# Fitting a minibinder to a DUF4440 pocket

This site asks a binder to cover greasy side chains while satisfying the charges among them. The target, a DUF4440 domain-containing protein from Pseudonocardiaceae, has an aromatic pocket with acidic and basic groups both inside it and around its rim. Every structure and binding effect here is computed, and none is measured.

Target sequence: MDTDLLRQLNADIWHPFRLAYSKLDAAAFLELHAPELIRAGGPATQVSGFAEYSGQIEKWFTDLADRGSSVTISFRFVERIAANDLASERGIFQIVSRRADGDERTFYGRFHTYARRTDGRWRICSDYDTDERSATLEEEFLAAADVNDVEAFSAQVIARV

The starting minibinder, 63 residues long: GERMKRKLIRNIREMYAQFPRAERRKKEFAREELGLDPDAALEGYSEADLSFILTFLFIVFVR

The two are predicted to dock like this:
Amino acid sequence: MDTDLLRQLNADIWHPFRLAYSKLDAAAFLELHAPELIRAGGPATQVSGFAEYSGQIEKWFTDLADRGSSVTISFRFVERIAANDLASERGIFQIVSRRADGDERTFYGRFHTYARRTDGRWRICSDYDTDERSATLEEEFLAAADVNDVEAFSAQVIARV
Amino acid sequence: GERMKRKLIRNIREMYAQFPRAERRKKEFAREELGLDPDAALEGYSEADLSFILTFLFIVFVR
Repeated sequence: MDTDLLRQLNADIWHPFRLAYSKLDAAAFLELHAPELIRAGGPATQVSGFAEYSGQIEKWFTDLADRGSSVTISFRFVERIAANDLASERGIFQIVSRRADGDERTFYGRFHTYARRTDGRWRICSDYDTDERSATLEEEFLAAADVNDVEAFSAQVIARV
Repeated sequence: GERMKRKLIRNIREMYAQFPRAERRKKEFAREELGLDPDAALEGYSEADLSFILTFLFIVFVR
């Protein structure tokens, strides 16, 4: 495993992903995705392309901003595979949702992404969420490798302590 | 207020119309993730609960 590729994926995708969510910046968020994006989810039983997904993201971030609410997303990984200009990454995401009055809730989900590097830039070309209950994923999130722990995958070490 | 609550209810209904095959998951989300009665009319929820329902639907269906 080339950990330099994982650092590039962090810089091009995962760190900007978190930042765009925290700023509710739909344009910055959508730039992380390839125009040939396939977005799919078990919970919705749906598959969408870039244009439909863009509209959904813009609606969501606008809704949050209008209500004075915020979301923060964190990723931890179960598997990170990257070679040349292709990547397959899966893990658990955590979203902390906060209302304007300070009330907050935490949600977990399982994701799998494929990314391609084109003209020196990694972009998400496929993103899939499983249909699993948030409450059953917290323990797995806490055990998964932090986004900055790129060494966890240098020898395909899955069990982390 | 009243205007925000009506907007939240409208947006929640629009999300379900957009994802019609998620009916079972809607009920599961309300009961298991939010601790709410899945059979209650949306008008019976507080604005705070409706806000979390809508955010949760976006997380699950859009993220």

## Helix 3 and the C-terminal tip

Round 1 makes D49W, F52N and F58I in binder helix 3. D49 has no stable partner, F52 lies against target R99, D103, E104 and R105, and F58 covers target K59, W60 and D63. This variant should bind far less tightly than the start, which remains the baseline. It cannot be placed reliably on the target, so blaming the lost aromatic rings is only a guess.

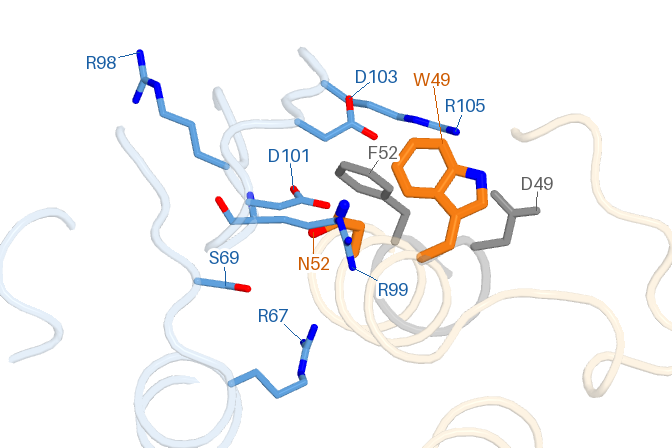
F52N and D49W overlaid on the baseline pose near target R67, R99, D103 and R105, with old side chains gray, new ones orange and target residues blue. In every panel, a dashed line is a polar contact in that particular model; the text counts only contacts that most of the models share.

Round 2 combines F19I, E32S and R63K. Binder loop residue F19 touches target A44 and Q46, E32 in helix 2 pairs with target R133, and the terminal R63 bridges to target D127 and D129. The set is a large predicted loss for binding. I19 only grazes target P43 and S32 loses contact, although K63 keeps the aspartate bridges. Lost packing, lost charge pairing or lysine's poorer hydrogen bonding could each contribute.

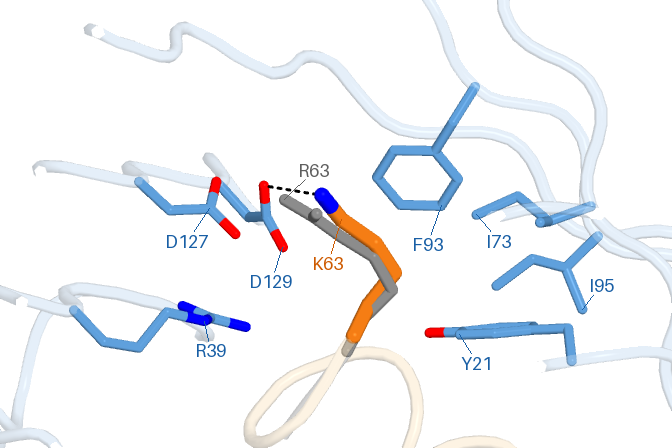
R63K among target R39, F93, D127 and D129.

Round 3 makes S51D, F52Y and I59L in helix 3. S51 hydrogen-bonds to target R67, F52 rests on the strands carrying target R99 and R105, and I59 sits among target W60, F93, I95 and F107. With these replacements, modelled affinity climbs, and all three enter the baseline. D51 forms a salt bridge with target R67 and Y52 hydrogen-bonds to target D103, while L59 loses target F93. Better polar pairing at the rim is the likely benefit.

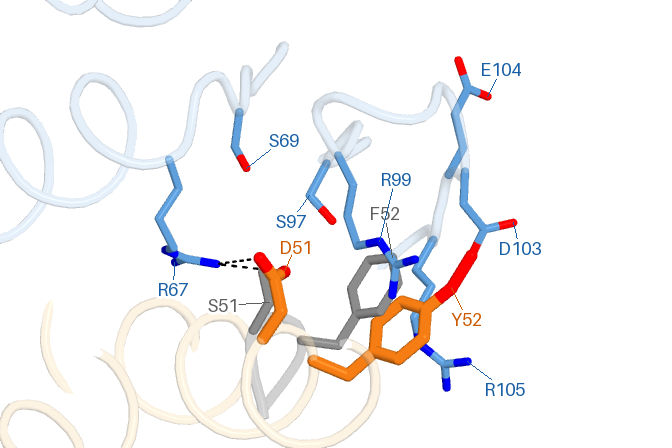
F52Y and S51D beside target R67, R99, D103 and R105.

## The pocket's edges and charged partners

Round 4 pairs F19I with V60A. Binder F19 now touches target Q46 and Q56, and V60 in helix 3 touches target P43 and F107. By the model's account, the pair likely diminishes binding a great deal. I19 has no lasting contact, and A60 reaches only target P43. Both side chains shrink, probably leaving the pocket's edge less covered.

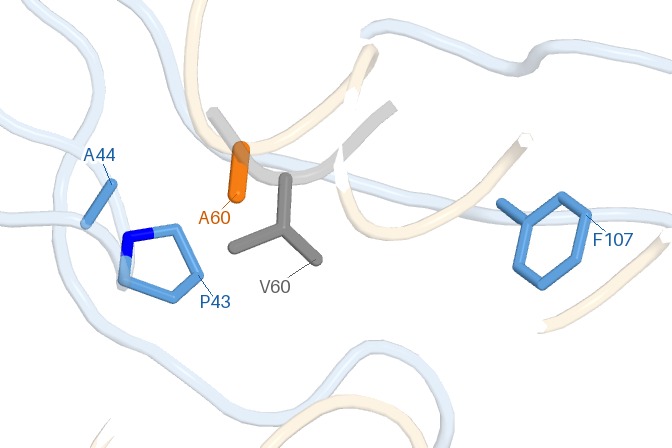
V60A near target P43, A44 and F107.

Round 5 tries M4E, G44D and Y52F. M4 in binder helix 1 leans on target R67, loop residue G44 has no regular partner, and Y52 hydrogen-bonds to target D103. The computed call on binding is unfavorable. Neither new acid engages the target, and F52 keeps its packing without the hydrogen bond. The missing hydroxyl is a plausible cause, though it is not tested alone.

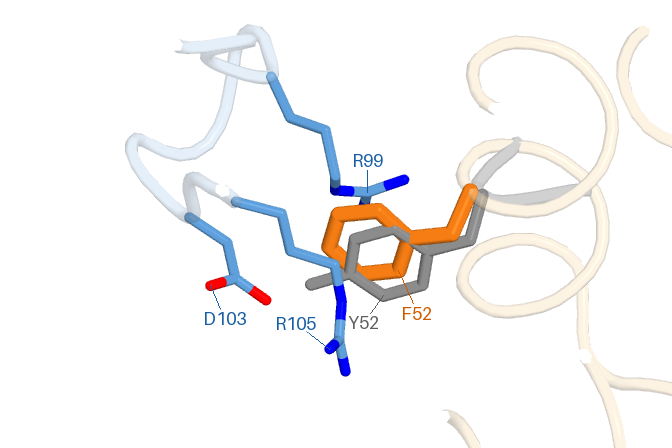
Y52F against target R99, D103 and R105.

Round 6 makes E14R, E33I and D51M, one in each binder helix. The original acids pair with target K59, R105 and R67, respectively. Incorporating the three is expected to reduce affinity sharply. No dependable pose emerges, but removing negative charge opposite a basic rim, and adding a positive one, would plausibly spoil the electrostatic match.

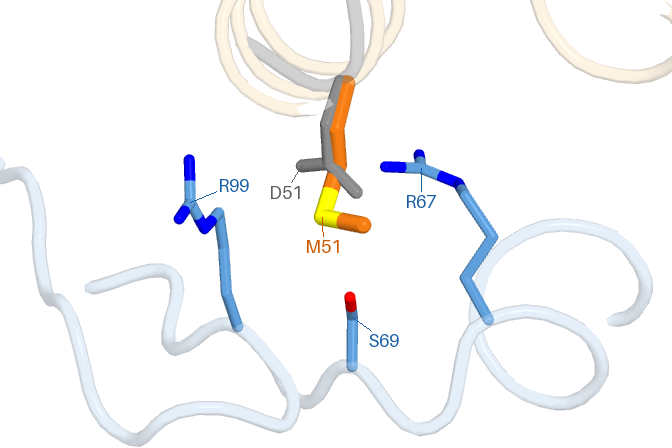
D51M overlaid on the baseline pose near target R67, S69 and R99.

Round 7 combines D51S and R63H. Binder D51 pairs with target R67, and binder R63 with target D127 and D129. The variant should bind much less tightly than the baseline. S51 still hydrogen-bonds to target R67, as H63 does to target D129, but their salt bridges are gone. Histidine, shorter and mostly neutral, probably serves the aspartates poorly.

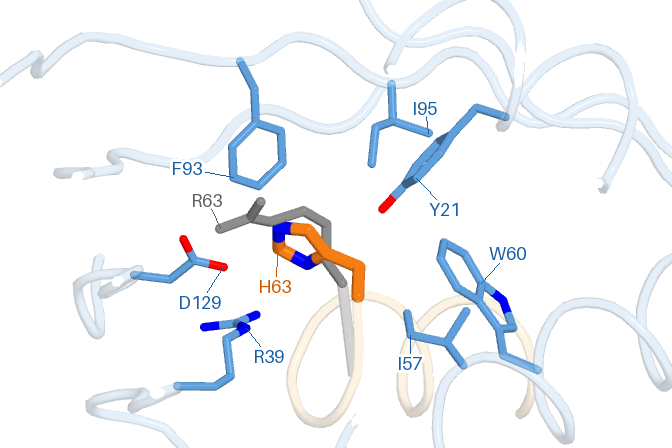
R63H among target Y21, W60, F93 and D129.

## Helix 1 and the aromatic core

Round 8 makes M4E, K7R and F58Y. In helix 1, M4 touches target R67 and K7 pairs with target D66, while F58 in helix 3 covers target W60 and D63. The set is predicted to be binding-neutral, and the baseline stays. E4 and R7 hold no steady contacts, whereas Y58 packs as phenylalanine does. Keeping the ring seems sufficient, and the tolerance of M4E here makes it a weaker suspect in round 5.

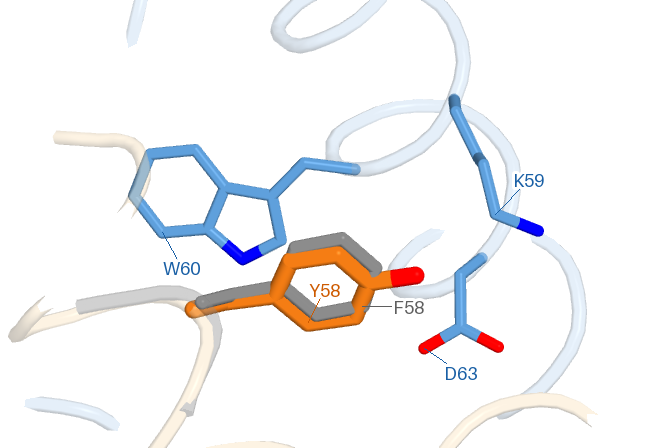
F58Y beside target K59, W60 and D63.

Round 9 makes L8I and L59I. L8 in helix 1 rests against target R67, and L59 contacts target W60, I95 and F107. With both isoleucines in place, predicted affinity rises, and this becomes the baseline. I8 keeps the same partner, while I59 regains target F93. Isoleucine may fit the aromatic cluster better, which would mean round 3 gains despite I59L, but position 8 could share the credit.

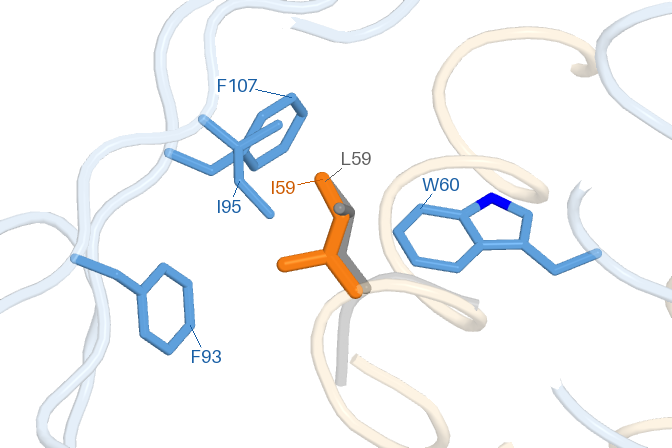
L59I among target W60, F93, I95 and F107.

Round 10 tries L34E, F58Q and F61V. L34 in helix 2 brushes target R105, F58 covers target K59, W60 and D63, and F61 in helix 3 lies on target P43 and A44. The model suggests that binding is greatly diminished. E34 has no stable contact, Q58 hydrogen-bonds to target W60, D63 and R67, and V61 only skims the surface. The new polar contacts apparently cannot make up for broad aromatic packing.

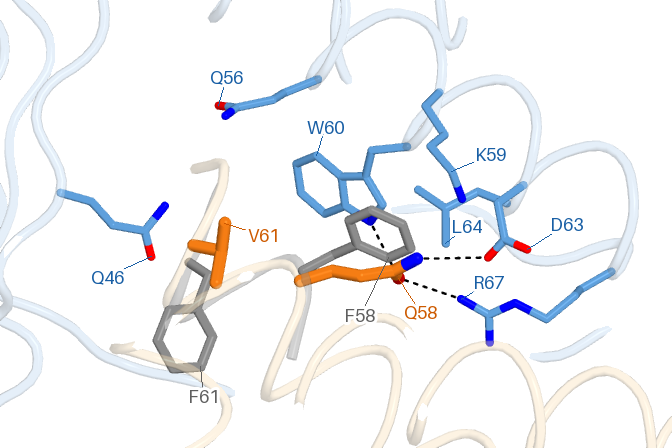
F58Q and F61V near target Q46, Q56, W60, D63 and R67.

Round 11 makes I8T, D51P and F61W. Binder I8 touches target R67, D51 engages target R67, S69 and R99, and F61 rests on target P43 and A44. The predicted verdict on binding is strongly unfavorable. There is no trustworthy pose to explain it. Proline removes a charge and may disturb helix 3, while tryptophan may be too bulky for the target loop.

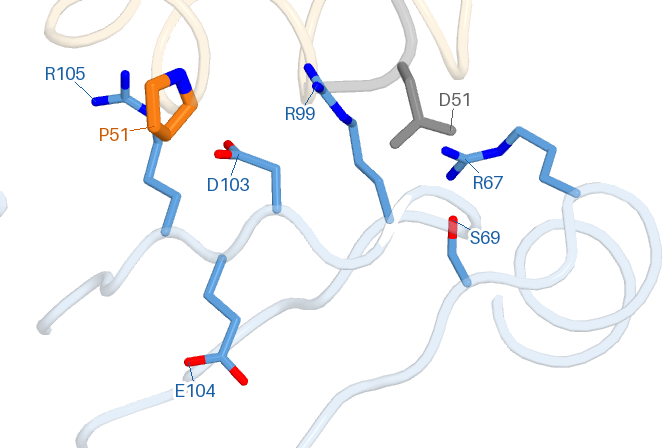
D51P overlaid on the baseline pose near target R67, S69 and R99.

## The pocket mouth and flanking helices

Round 12 pairs F19S with V62S. Binder F19 contacts target A44 and Q46, and V62, at the end of helix 3, nestles against target Q56 and I57. Incorporating the serines is expected to reduce affinity. S19 hydrogen-bonds to target A44 and T45, while S62 touches target Q56 and W60 but loses I57. Hydrophobic cover again looks more useful than added hydrogen bonds.

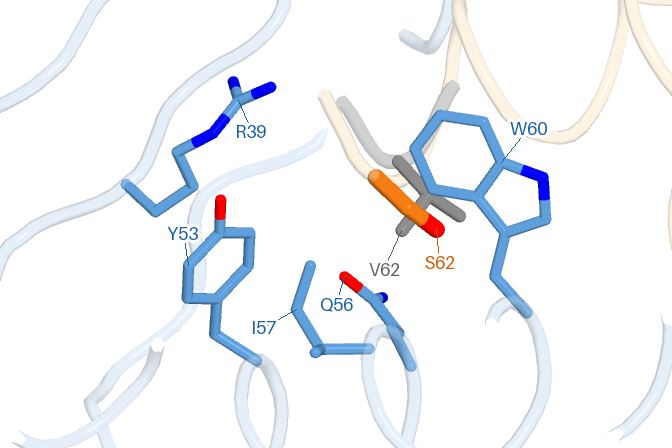
V62S among target Y53, Q56, I57 and W60.

Round 13 makes E33L and L54A. Binder E33 forms a salt bridge with target R105, and L54 in helix 3 touches target D63. This variant should bind far more weakly than the baseline. Its position on the target is uncertain, so contacts cannot settle why. The lost charge pair or poorer support for helix 3 could be responsible.

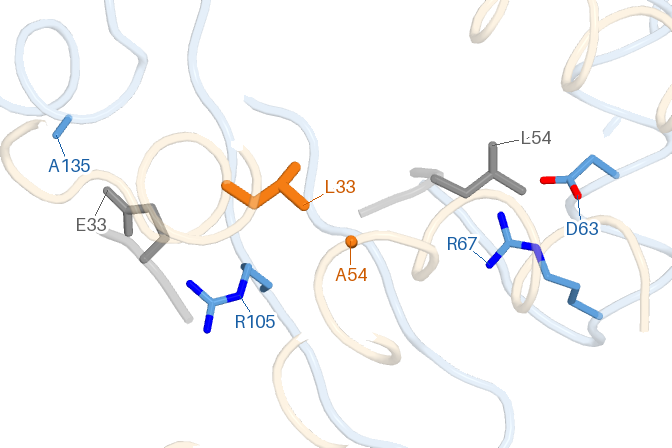
E33L and L54A overlaid on the baseline pose near target D63, R67, R105 and A135.

Round 14 combines I8Y, A48Q and V62I. Binder I8 touches target R67, the backbone of A48 in helix 3 hydrogen-bonds to target R99, and V62 contacts target Q56 and I57. Together they are a computed loss for binding. Y8 stays on target R67 and Q48 hydrogen-bonds to target D103, but I62 loses target I57, and binder D51 lets go of target S69. The larger side chains may shift how the binder seats.

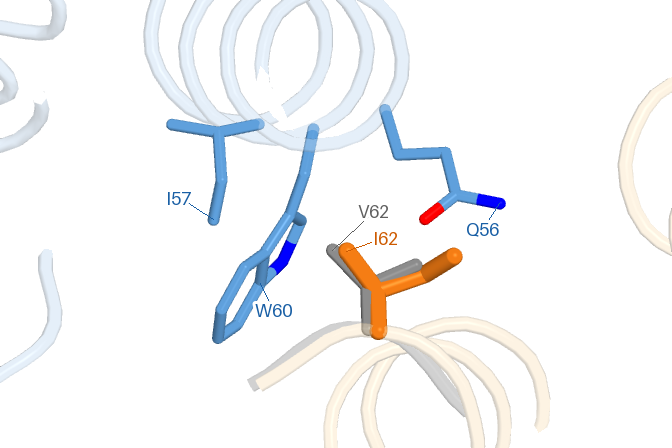
V62I beside target Q56, I57 and W60.

Round 15 makes I8W and F58V. Binder I8 leans on target R67, and F58 spans target K59, W60 and D63. With this pair, predicted affinity slips. W8 still touches target R67, but V58 reaches only target W60. That fits a preference for a ring at binder position 58, although the bulk of W8 may also matter.

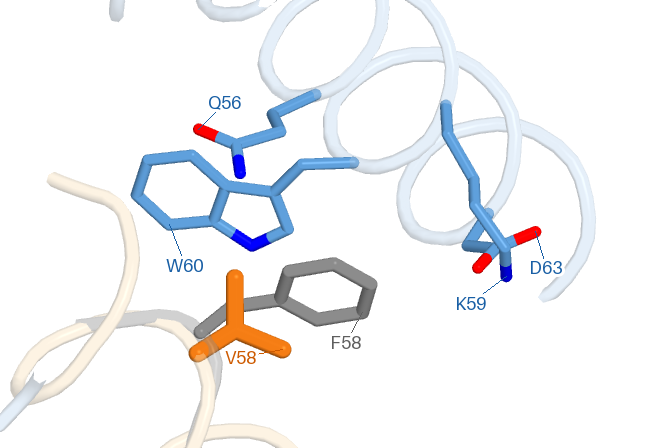
F58V near target Q56, K59, W60 and D63.

Round 16 makes R25K and E33D in helix 2, where R25 pairs with target D131 and E33 with target R105. From what the model says, the pair likely has no real effect on binding, and the baseline stays. K25 keeps its partner, while D33 switches to target R133. Preserving charge may be enough where another partner is within reach.

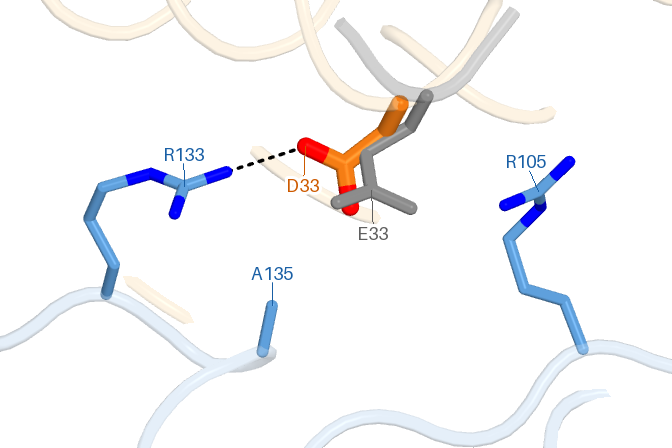
E33D near target R105, R133 and A135.

## The interface as a whole

The best design is the round 9 baseline, which carries L8I, S51D and F52Y and is predicted to bind far better than the start.

Its sequence: GERMKRKIIRNIREMYAQFPRAERRKKEFAREELGLDPDAALEGYSEADLDYILTFLFIVFVR

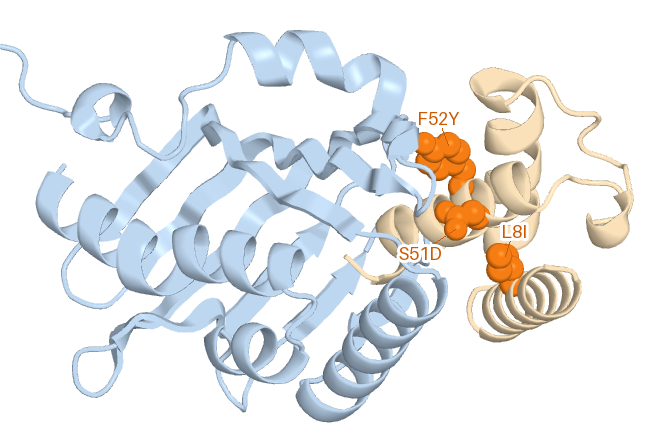
The final complex, with the target pale blue, the binder pale orange and side chains that differ from the start shown as orange spheres.

Because the replacements come in groups, preferences at single positions are inferences. The predictions favor a hydrophobic end to binder helix 3: isoleucine at 59 against target W60, F93, I95 and F107, phenylalanine or tyrosine at 58, and valine at 62. Binder F19, V60 and F61 cover the edge around target P43 and A44.

Around that core, they favor arginine at binder position 63 for target D127 and D129, aspartate at 51 for target R67, tyrosine at 52 for target D103, and acids at 14, 32 and 33 facing the basic rim. Charge-preserving swaps at binder positions 25 and 33 appear tolerated. The changes to avoid are stripping those charges, trading the packing rings for small or polar side chains, putting proline in helix 3, and placing bulky aromatics at binder position 8.